The target is the TATA binding protein of transcription factor TFIID from Haloferacaceae.

Target sequence, possibly a single domain (residues carry no prefix): MVFTCDLENSINLSALAIHAGLENVEYEPEQFPGLIFRPPSIDSVALVFATGKVVITGVTNESLAADTIESVITLLEGVGM

Starting antibody Fv (heavy chain H: and light chain L:, each numbered sequentially): VH: QVQLVQSGAEVKKPGESVKVSCKASGYTFTDYYLHWVRQAPGQGLEWMGWIYPYDGDTQYNEKFKGRVTITADKSTSTAYMELSSLRSEDTAVYYCARLNYRSGYWGQGTTVTVSS VL: DIQMTQSPSSLSASVGDRVTITCKASQNILFLLAWYQQKPGKAPKLLISSASRLQSGVPSRFSGSGSGTDFTLTISSLQPEDFATYFCQQNLNSPRTFGQGTKVEIK

All structures and effects on binding described here come from computational prediction, and none from experiment.

## Step 1: H:Y33V

Per the model, H:Y33V moves binding neither up nor down relative to the starting design, which remains the template. In CDR-H1, valine keeps the tyrosine's backbone hydrogen bond and packing with target E8. The aromatic ring therefore seems dispensable here.

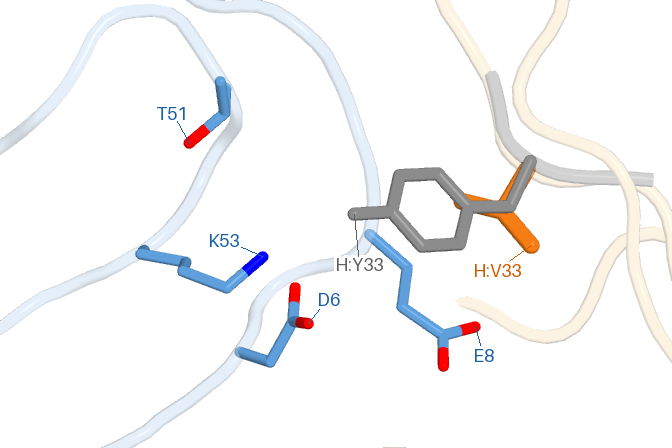
H:Y33V beside target D6, E8, T51 and K53, with the old side chain in gray, the new one in orange and target residues in blue. Each close-up shows one of several predicted models, with close polar atoms joined by dashes; the text goes by what most predictions agree on, which may be fewer bonds.

## Step 2: H:Y52W

Under H:Y52W, predicted binding is preserved, and the template stands. This CDR-H2 tyrosine rests against target S10, whereas tryptophan rests against T51. One aromatic contact appears to substitute for the other.

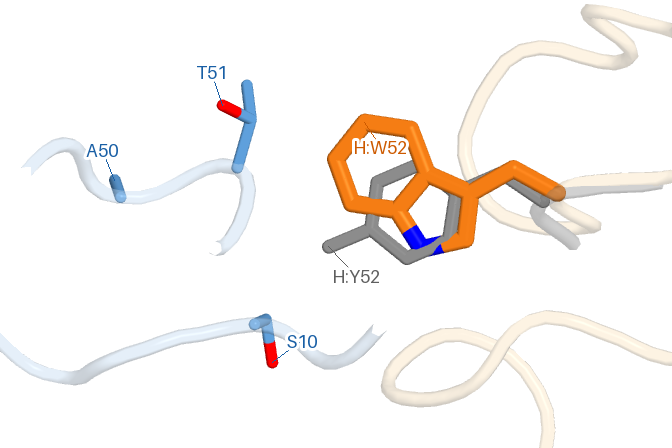
H:Y52W with target S10, A50 and T51.

## Step 3: H:Y32A+H:N100P

The pair H:Y32A+H:N100P brings a predicted loss in binding and is dropped. Alanine gives up the tyrosine's packing against target N9, and proline in CDR-H3 loses the asparagine's light touch on L7, E8 and N9. Both changes withdraw from the same target loop, and proline also restricts the backbone, so either could be responsible.

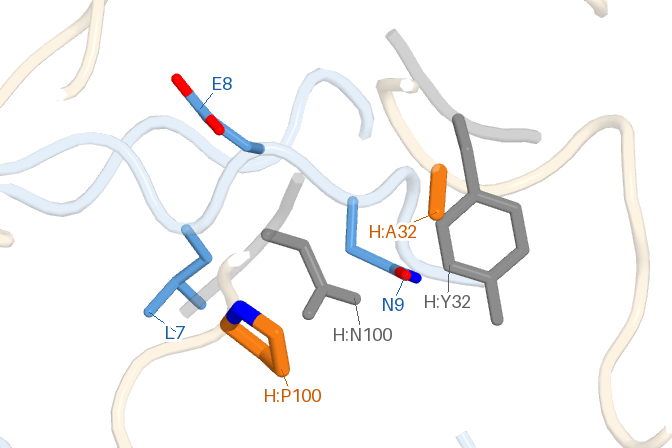
H:Y32A+H:N100P near target L7, E8 and N9.

## Step 4: H:R102Y+L:N93H

For H:R102Y+L:N93H, computed binding is far lower, and the template is unchanged. In the template, H:R102 forms a salt bridge with target E77 and a hydrogen bond to the M81 backbone, while L:N93 in CDR-L3 bonds to the backbone of T4 and D6. The model cannot place the variant reliably, so its contacts are unknown. Removing a positive charge beside an acidic helix is a plausible cause, but is not tested alone.

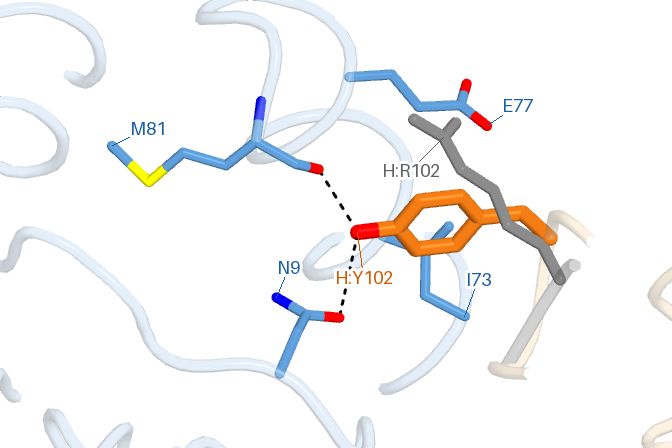
H:R102Y with target N9, I73, E77 and M81.

## Step 5: H:Y52L

Introduced into the template, H:Y52L is a predicted setback for binding and is discarded. Leucine loses the contact with target S10 and finds no lasting replacement. Since tryptophan is tolerated, this position probably needs a large ring to reach the target.

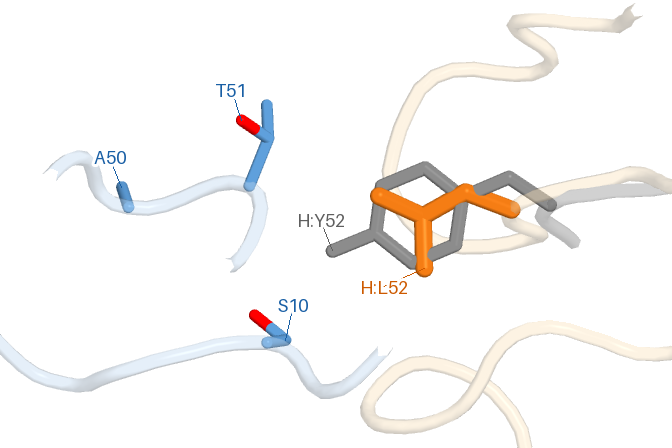
H:Y52L near target S10, A50 and T51.

## Step 6: L:F31V

Per the model, L:F31V moves binding upward, and the variant becomes the template. The CDR-L1 phenylalanine presses against target helix residues A66, I69, E70 and I73, which valine only grazes. Elsewhere, H:N100 gains packing with E8 and a hydrogen bond to N9, and L:L32 meets C5, although the salt bridge from H:R102 to E77 and the bond from L:N93 to D6 disappear. The smaller side chain may let neighboring loops settle more favorably.

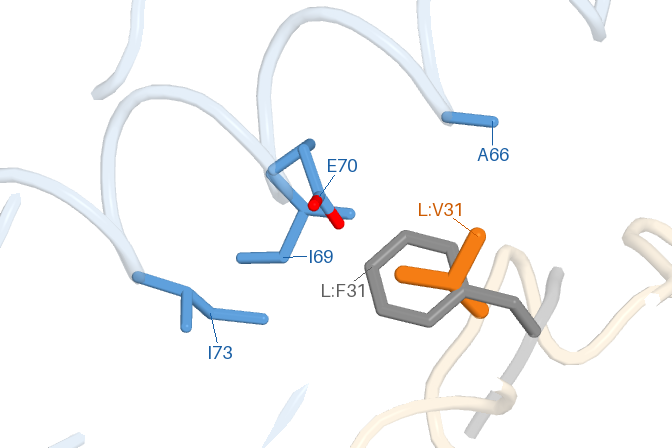
L:F31V facing target A66, I69, E70 and I73.

## Step 7: H:N100V+H:Y101F

Under H:N100V+H:Y101F, modelled binding is severely impaired, and neither change is kept. Valine loses the asparagine's contacts with target E8 and N9. H:Y101 lies against L7, I73 and L76 and hydrogen bonds to the backbone of L7 and M81, but phenylalanine retains only I73, and the binder shifts on the target. Removing both polar groups probably loosens CDR-H3, though their shares cannot be separated.

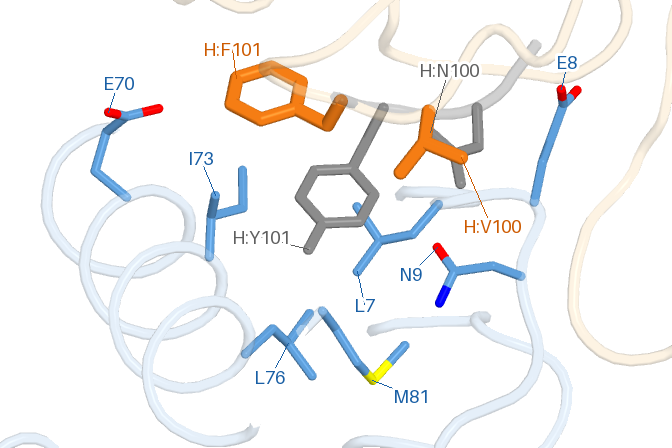
H:N100V+H:Y101F with target L7, E8, N9, E70, I73, L76 and M81.

## Step 8: H:Y32Q+L:L30V

The pair H:Y32Q+L:L30V produces a large predicted loss in binding and is set aside. Glutamine replaces packing against target N9 with a hydrogen bond. In CDR-L1, leucine covers F3, A65, A66 and I69, whereas the shorter valine reaches only A66 and I69, and L:N28 also leaves F3. Poorer coverage of this hydrophobic patch may contribute, as may a backbone bond lost between H:D31 and S10.

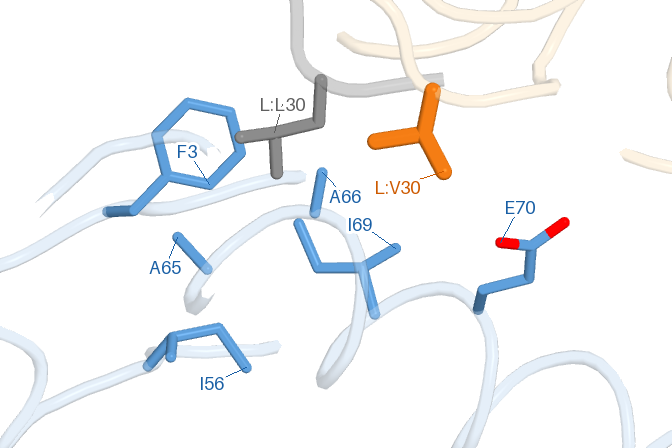
L:L30V with target F3, I56, A65, A66, I69 and E70.

## Step 9: H:Y101F+L:V31L

For H:Y101F+L:V31L, predicted binding is lower, so the template stays. Phenylalanine keeps its packing with target L7, I73 and L76 but loses the hydrogen bonds to L7 and M81. Leucine restores closer contact with I69 and E70. The missing bonds or the renewed bulk against the helix could each explain the decline.

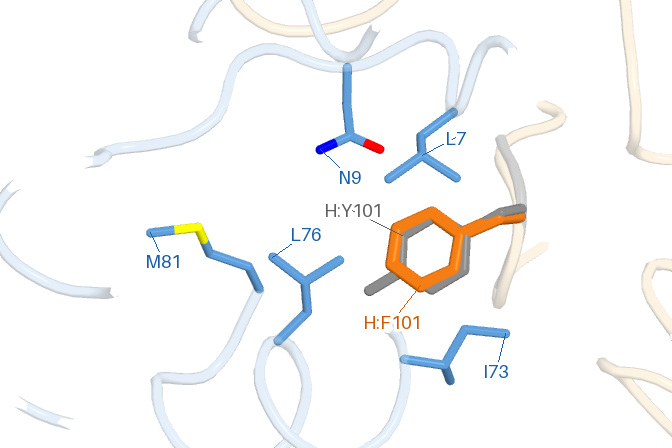
H:Y101F with target L7, N9, I73, L76 and M81.

## Step 10: H:R102K+L:S94R

Introduced together, H:R102K+L:S94R are a predicted improvement for binding and enter the template. Lysine preserves the arginine's packing and hydrogen bond with target M81. In CDR-L3, the serine's hydrogen bond to E8 gives way to arginine salt bridges with both D6 and E8, despite the nearby positive charge of K53. This charge pairing is the likelier source of the gain, although neither change is tested alone.

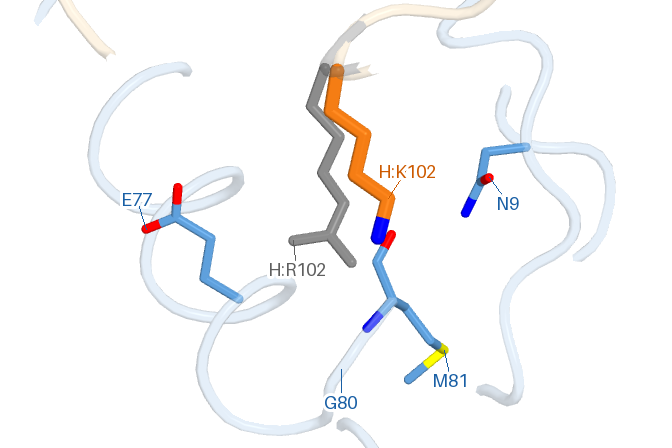
H:R102K with target N9, E77, G80 and M81.

## Step 11: H:Y101N

Per the model, H:Y101N moves binding sharply downward, and tyrosine is retained. The tyrosine lies against target L7, N9, I73 and L76 and bonds to the backbone of L7 and M81. With asparagine, no dependable arrangement of the complex emerges. A small polar side chain presumably cannot fill this largely hydrophobic site between loop and helix.

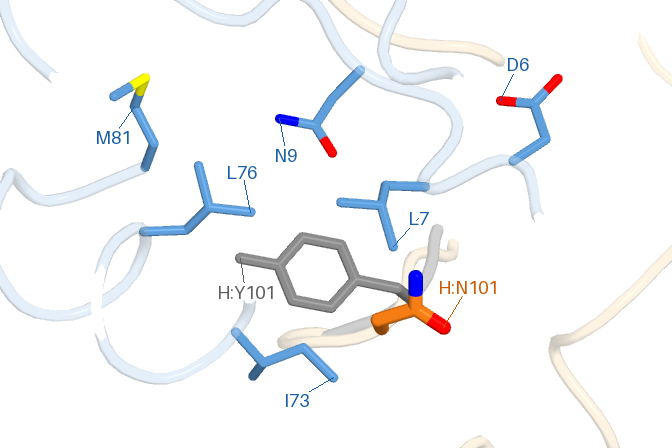
H:Y101N with target D6, L7, N9, I73, L76 and M81.

## Step 12: H:Y33R+L:N93L

Under H:Y33R+L:N93L, computed binding is preserved, and the template does not change. Arginine only brushes target E8, where tyrosine is in close contact, and forms no salt bridge. Leucine skims T4 and C5, much as the asparagine does in this template. Both positions appear tolerant, unless opposing effects cancel.

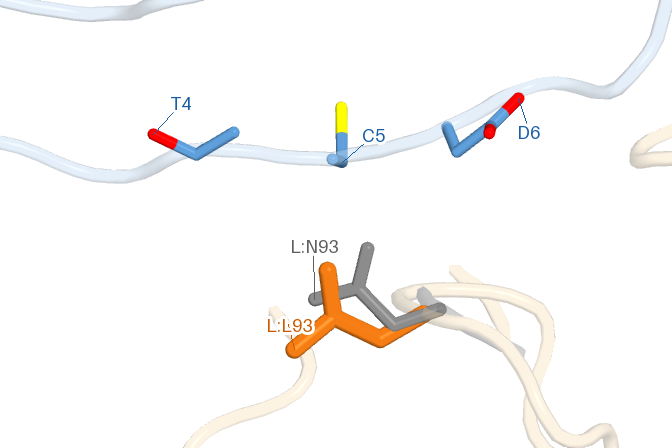
L:N93L beside target T4, C5 and D6.

## Step 13: H:Y32L+L:L30F

The pair H:Y32L+L:L30F leads to a large predicted loss in binding and is not carried forward. At H:32, both side chains merely graze the target loop around E8 and N9. Phenylalanine at L:30 meets the same residues as leucine, but L:N28 loses F3 and L:L32 loses L7 and I69. The bulkier ring may displace its CDR-L1 neighbors, though a role for H:Y32L cannot be excluded.

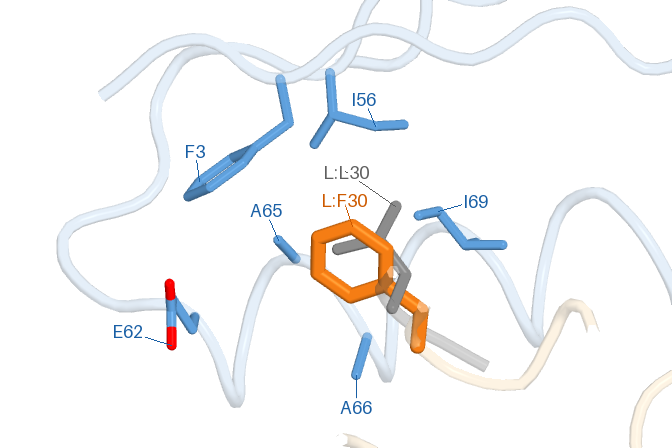
L:L30F with target F3, I56, E62, A65, A66 and I69.

## Step 14: H:Y32T+H:Y33F

For H:Y32T+H:Y33F, predicted binding is higher, and both changes join the template. Threonine turns a marginal contact into a hydrogen bond to the backbone of target E8, while phenylalanine lies against E8 as tyrosine does. L:R94 also no longer sits close to the like-charged K53. The new bond and the reduced repulsion may both help, but neither change can be credited separately.

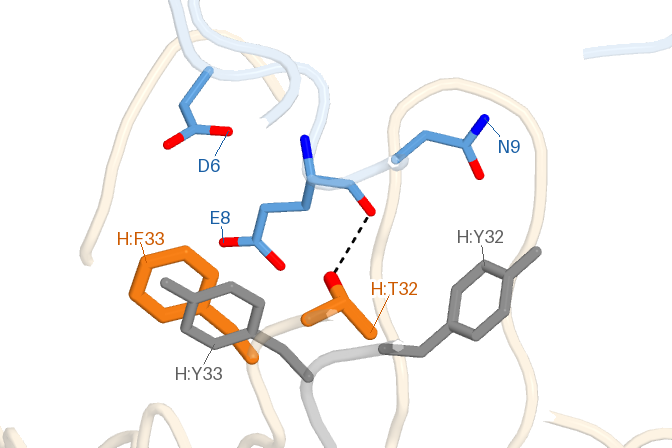
H:Y32T+H:Y33F with target D6, E8 and N9.

## Step 15: L:L30I

Introduced into this template, L:L30I is a predicted setback for binding, and leucine stays. Isoleucine keeps target A65, A66 and I69 but loses F3, as valine does in step 8. Branching near the backbone seems to limit its reach, so shape matters here as well as hydrophobicity.

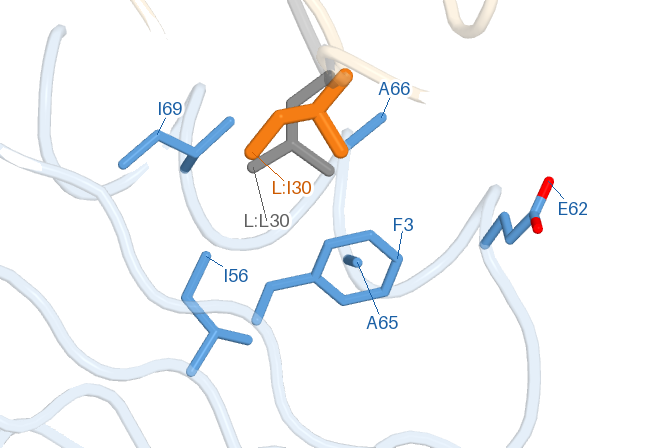
L:L30I with target F3, I56, E62, A65, A66 and I69.

## Step 16: H:Y101W+L:L92F

Per the model, H:Y101W+L:L92F moves binding neither up nor down, leaving the template in place. Tryptophan keeps the backbone bond with target L7 and the packing with L7, I73 and L76, and trades the N9 contact and M81 hydrogen bond for packing with E77 and M81. In CDR-L3, phenylalanine retains the leucine's contacts with C5 and D6 and adds T4. The added surface may be offset by the lost bond and by L:R94 losing its salt bridge with E8.

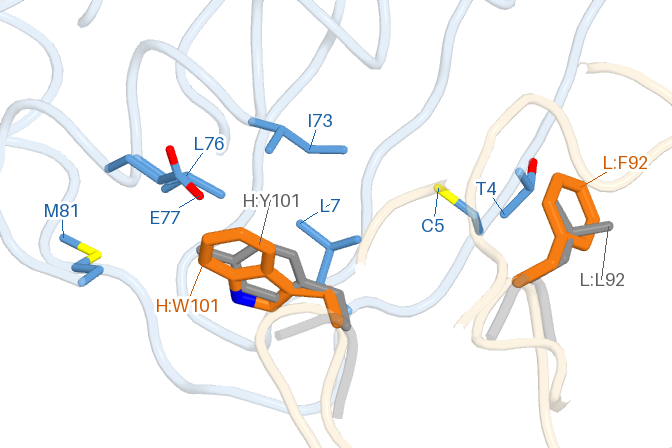
H:Y101W+L:L92F with target T4, C5, L7, I73, L76, E77 and M81.

## Step 17: H:D31T

Under H:D31T, modelled binding is preserved, and the template keeps aspartate. Both residues make only glancing contact with target S10, which suggests a peripheral position. H:T32 loses its hydrogen bond to E8 without evident cost, so that bond alone may not explain step 14.

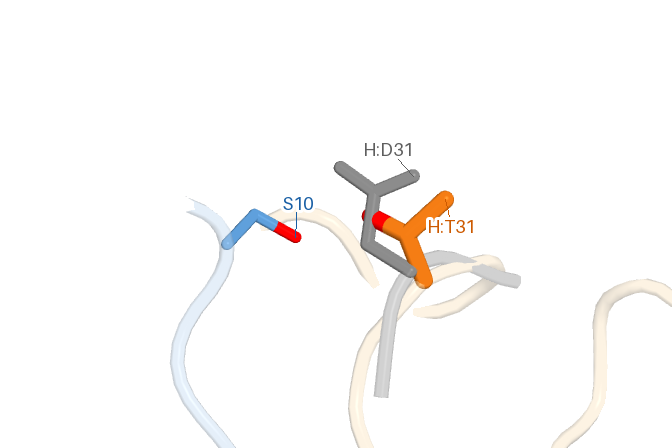
H:D31T beside target S10.

## Final design and target preferences

The best design is the template from step 14, carrying H:Y32T+H:Y33F+H:R102K+L:F31V+L:S94R. Its predicted binding is far better than that of the starting design, and the model is confident in its interface.

Final sequence: VH: QVQLVQSGAEVKKPGESVKVSCKASGYTFTDTFLHWVRQAPGQGLEWMGWIYPYDGDTQYNEKFKGRVTITADKSTSTAYMELSSLRSEDTAVYYCARLNYKSGYWGQGTTVTVSS VL: DIQMTQSPSSLSASVGDRVTITCKASQNILVLLAWYQQKPGKAPKLLISSASRLQSGVPSRFSGSGSGTDFTLTISSLQPEDFATYFCQQNLNRPRTFGQGTKVEIK

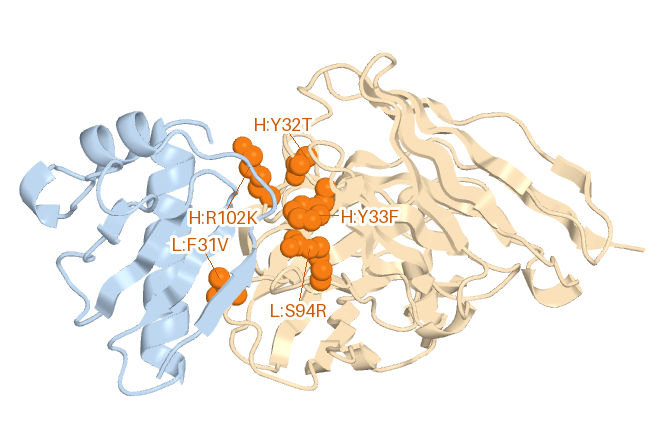
The final complex, with the target in pale blue, the binder in pale orange and side chains that differ from the start as orange spheres.

The predictions favor positive and polar groups around target D6, E8 and N9. L:R94 and L:R96 supply salt bridges, and H:T32, H:H35 and H:N100 supply hydrogen bonds. L:R53 similarly pairs with E70 and E77 on the helix, although it is never varied, and H:K102 holds M81.

On the hydrophobic surface, the predictions favor a large aromatic residue at H:101 against L7, I73 and L76, either tyrosine or, alongside L:L92F, tryptophan. They also favor leucine at L:30 to reach F3, a small side chain such as valine at L:31, and an aromatic ring at H:52. H:31, H:33 and L:93 appear more permissive.

The clearest changes to avoid, each predicted to weaken binding on its own, are H:Y101N, L:L30I and H:Y52L. Phenylalanine at H:101, valine or phenylalanine at L:30, valine or proline at H:100 and tyrosine at H:102 also appear disfavored, but that evidence comes only from paired changes.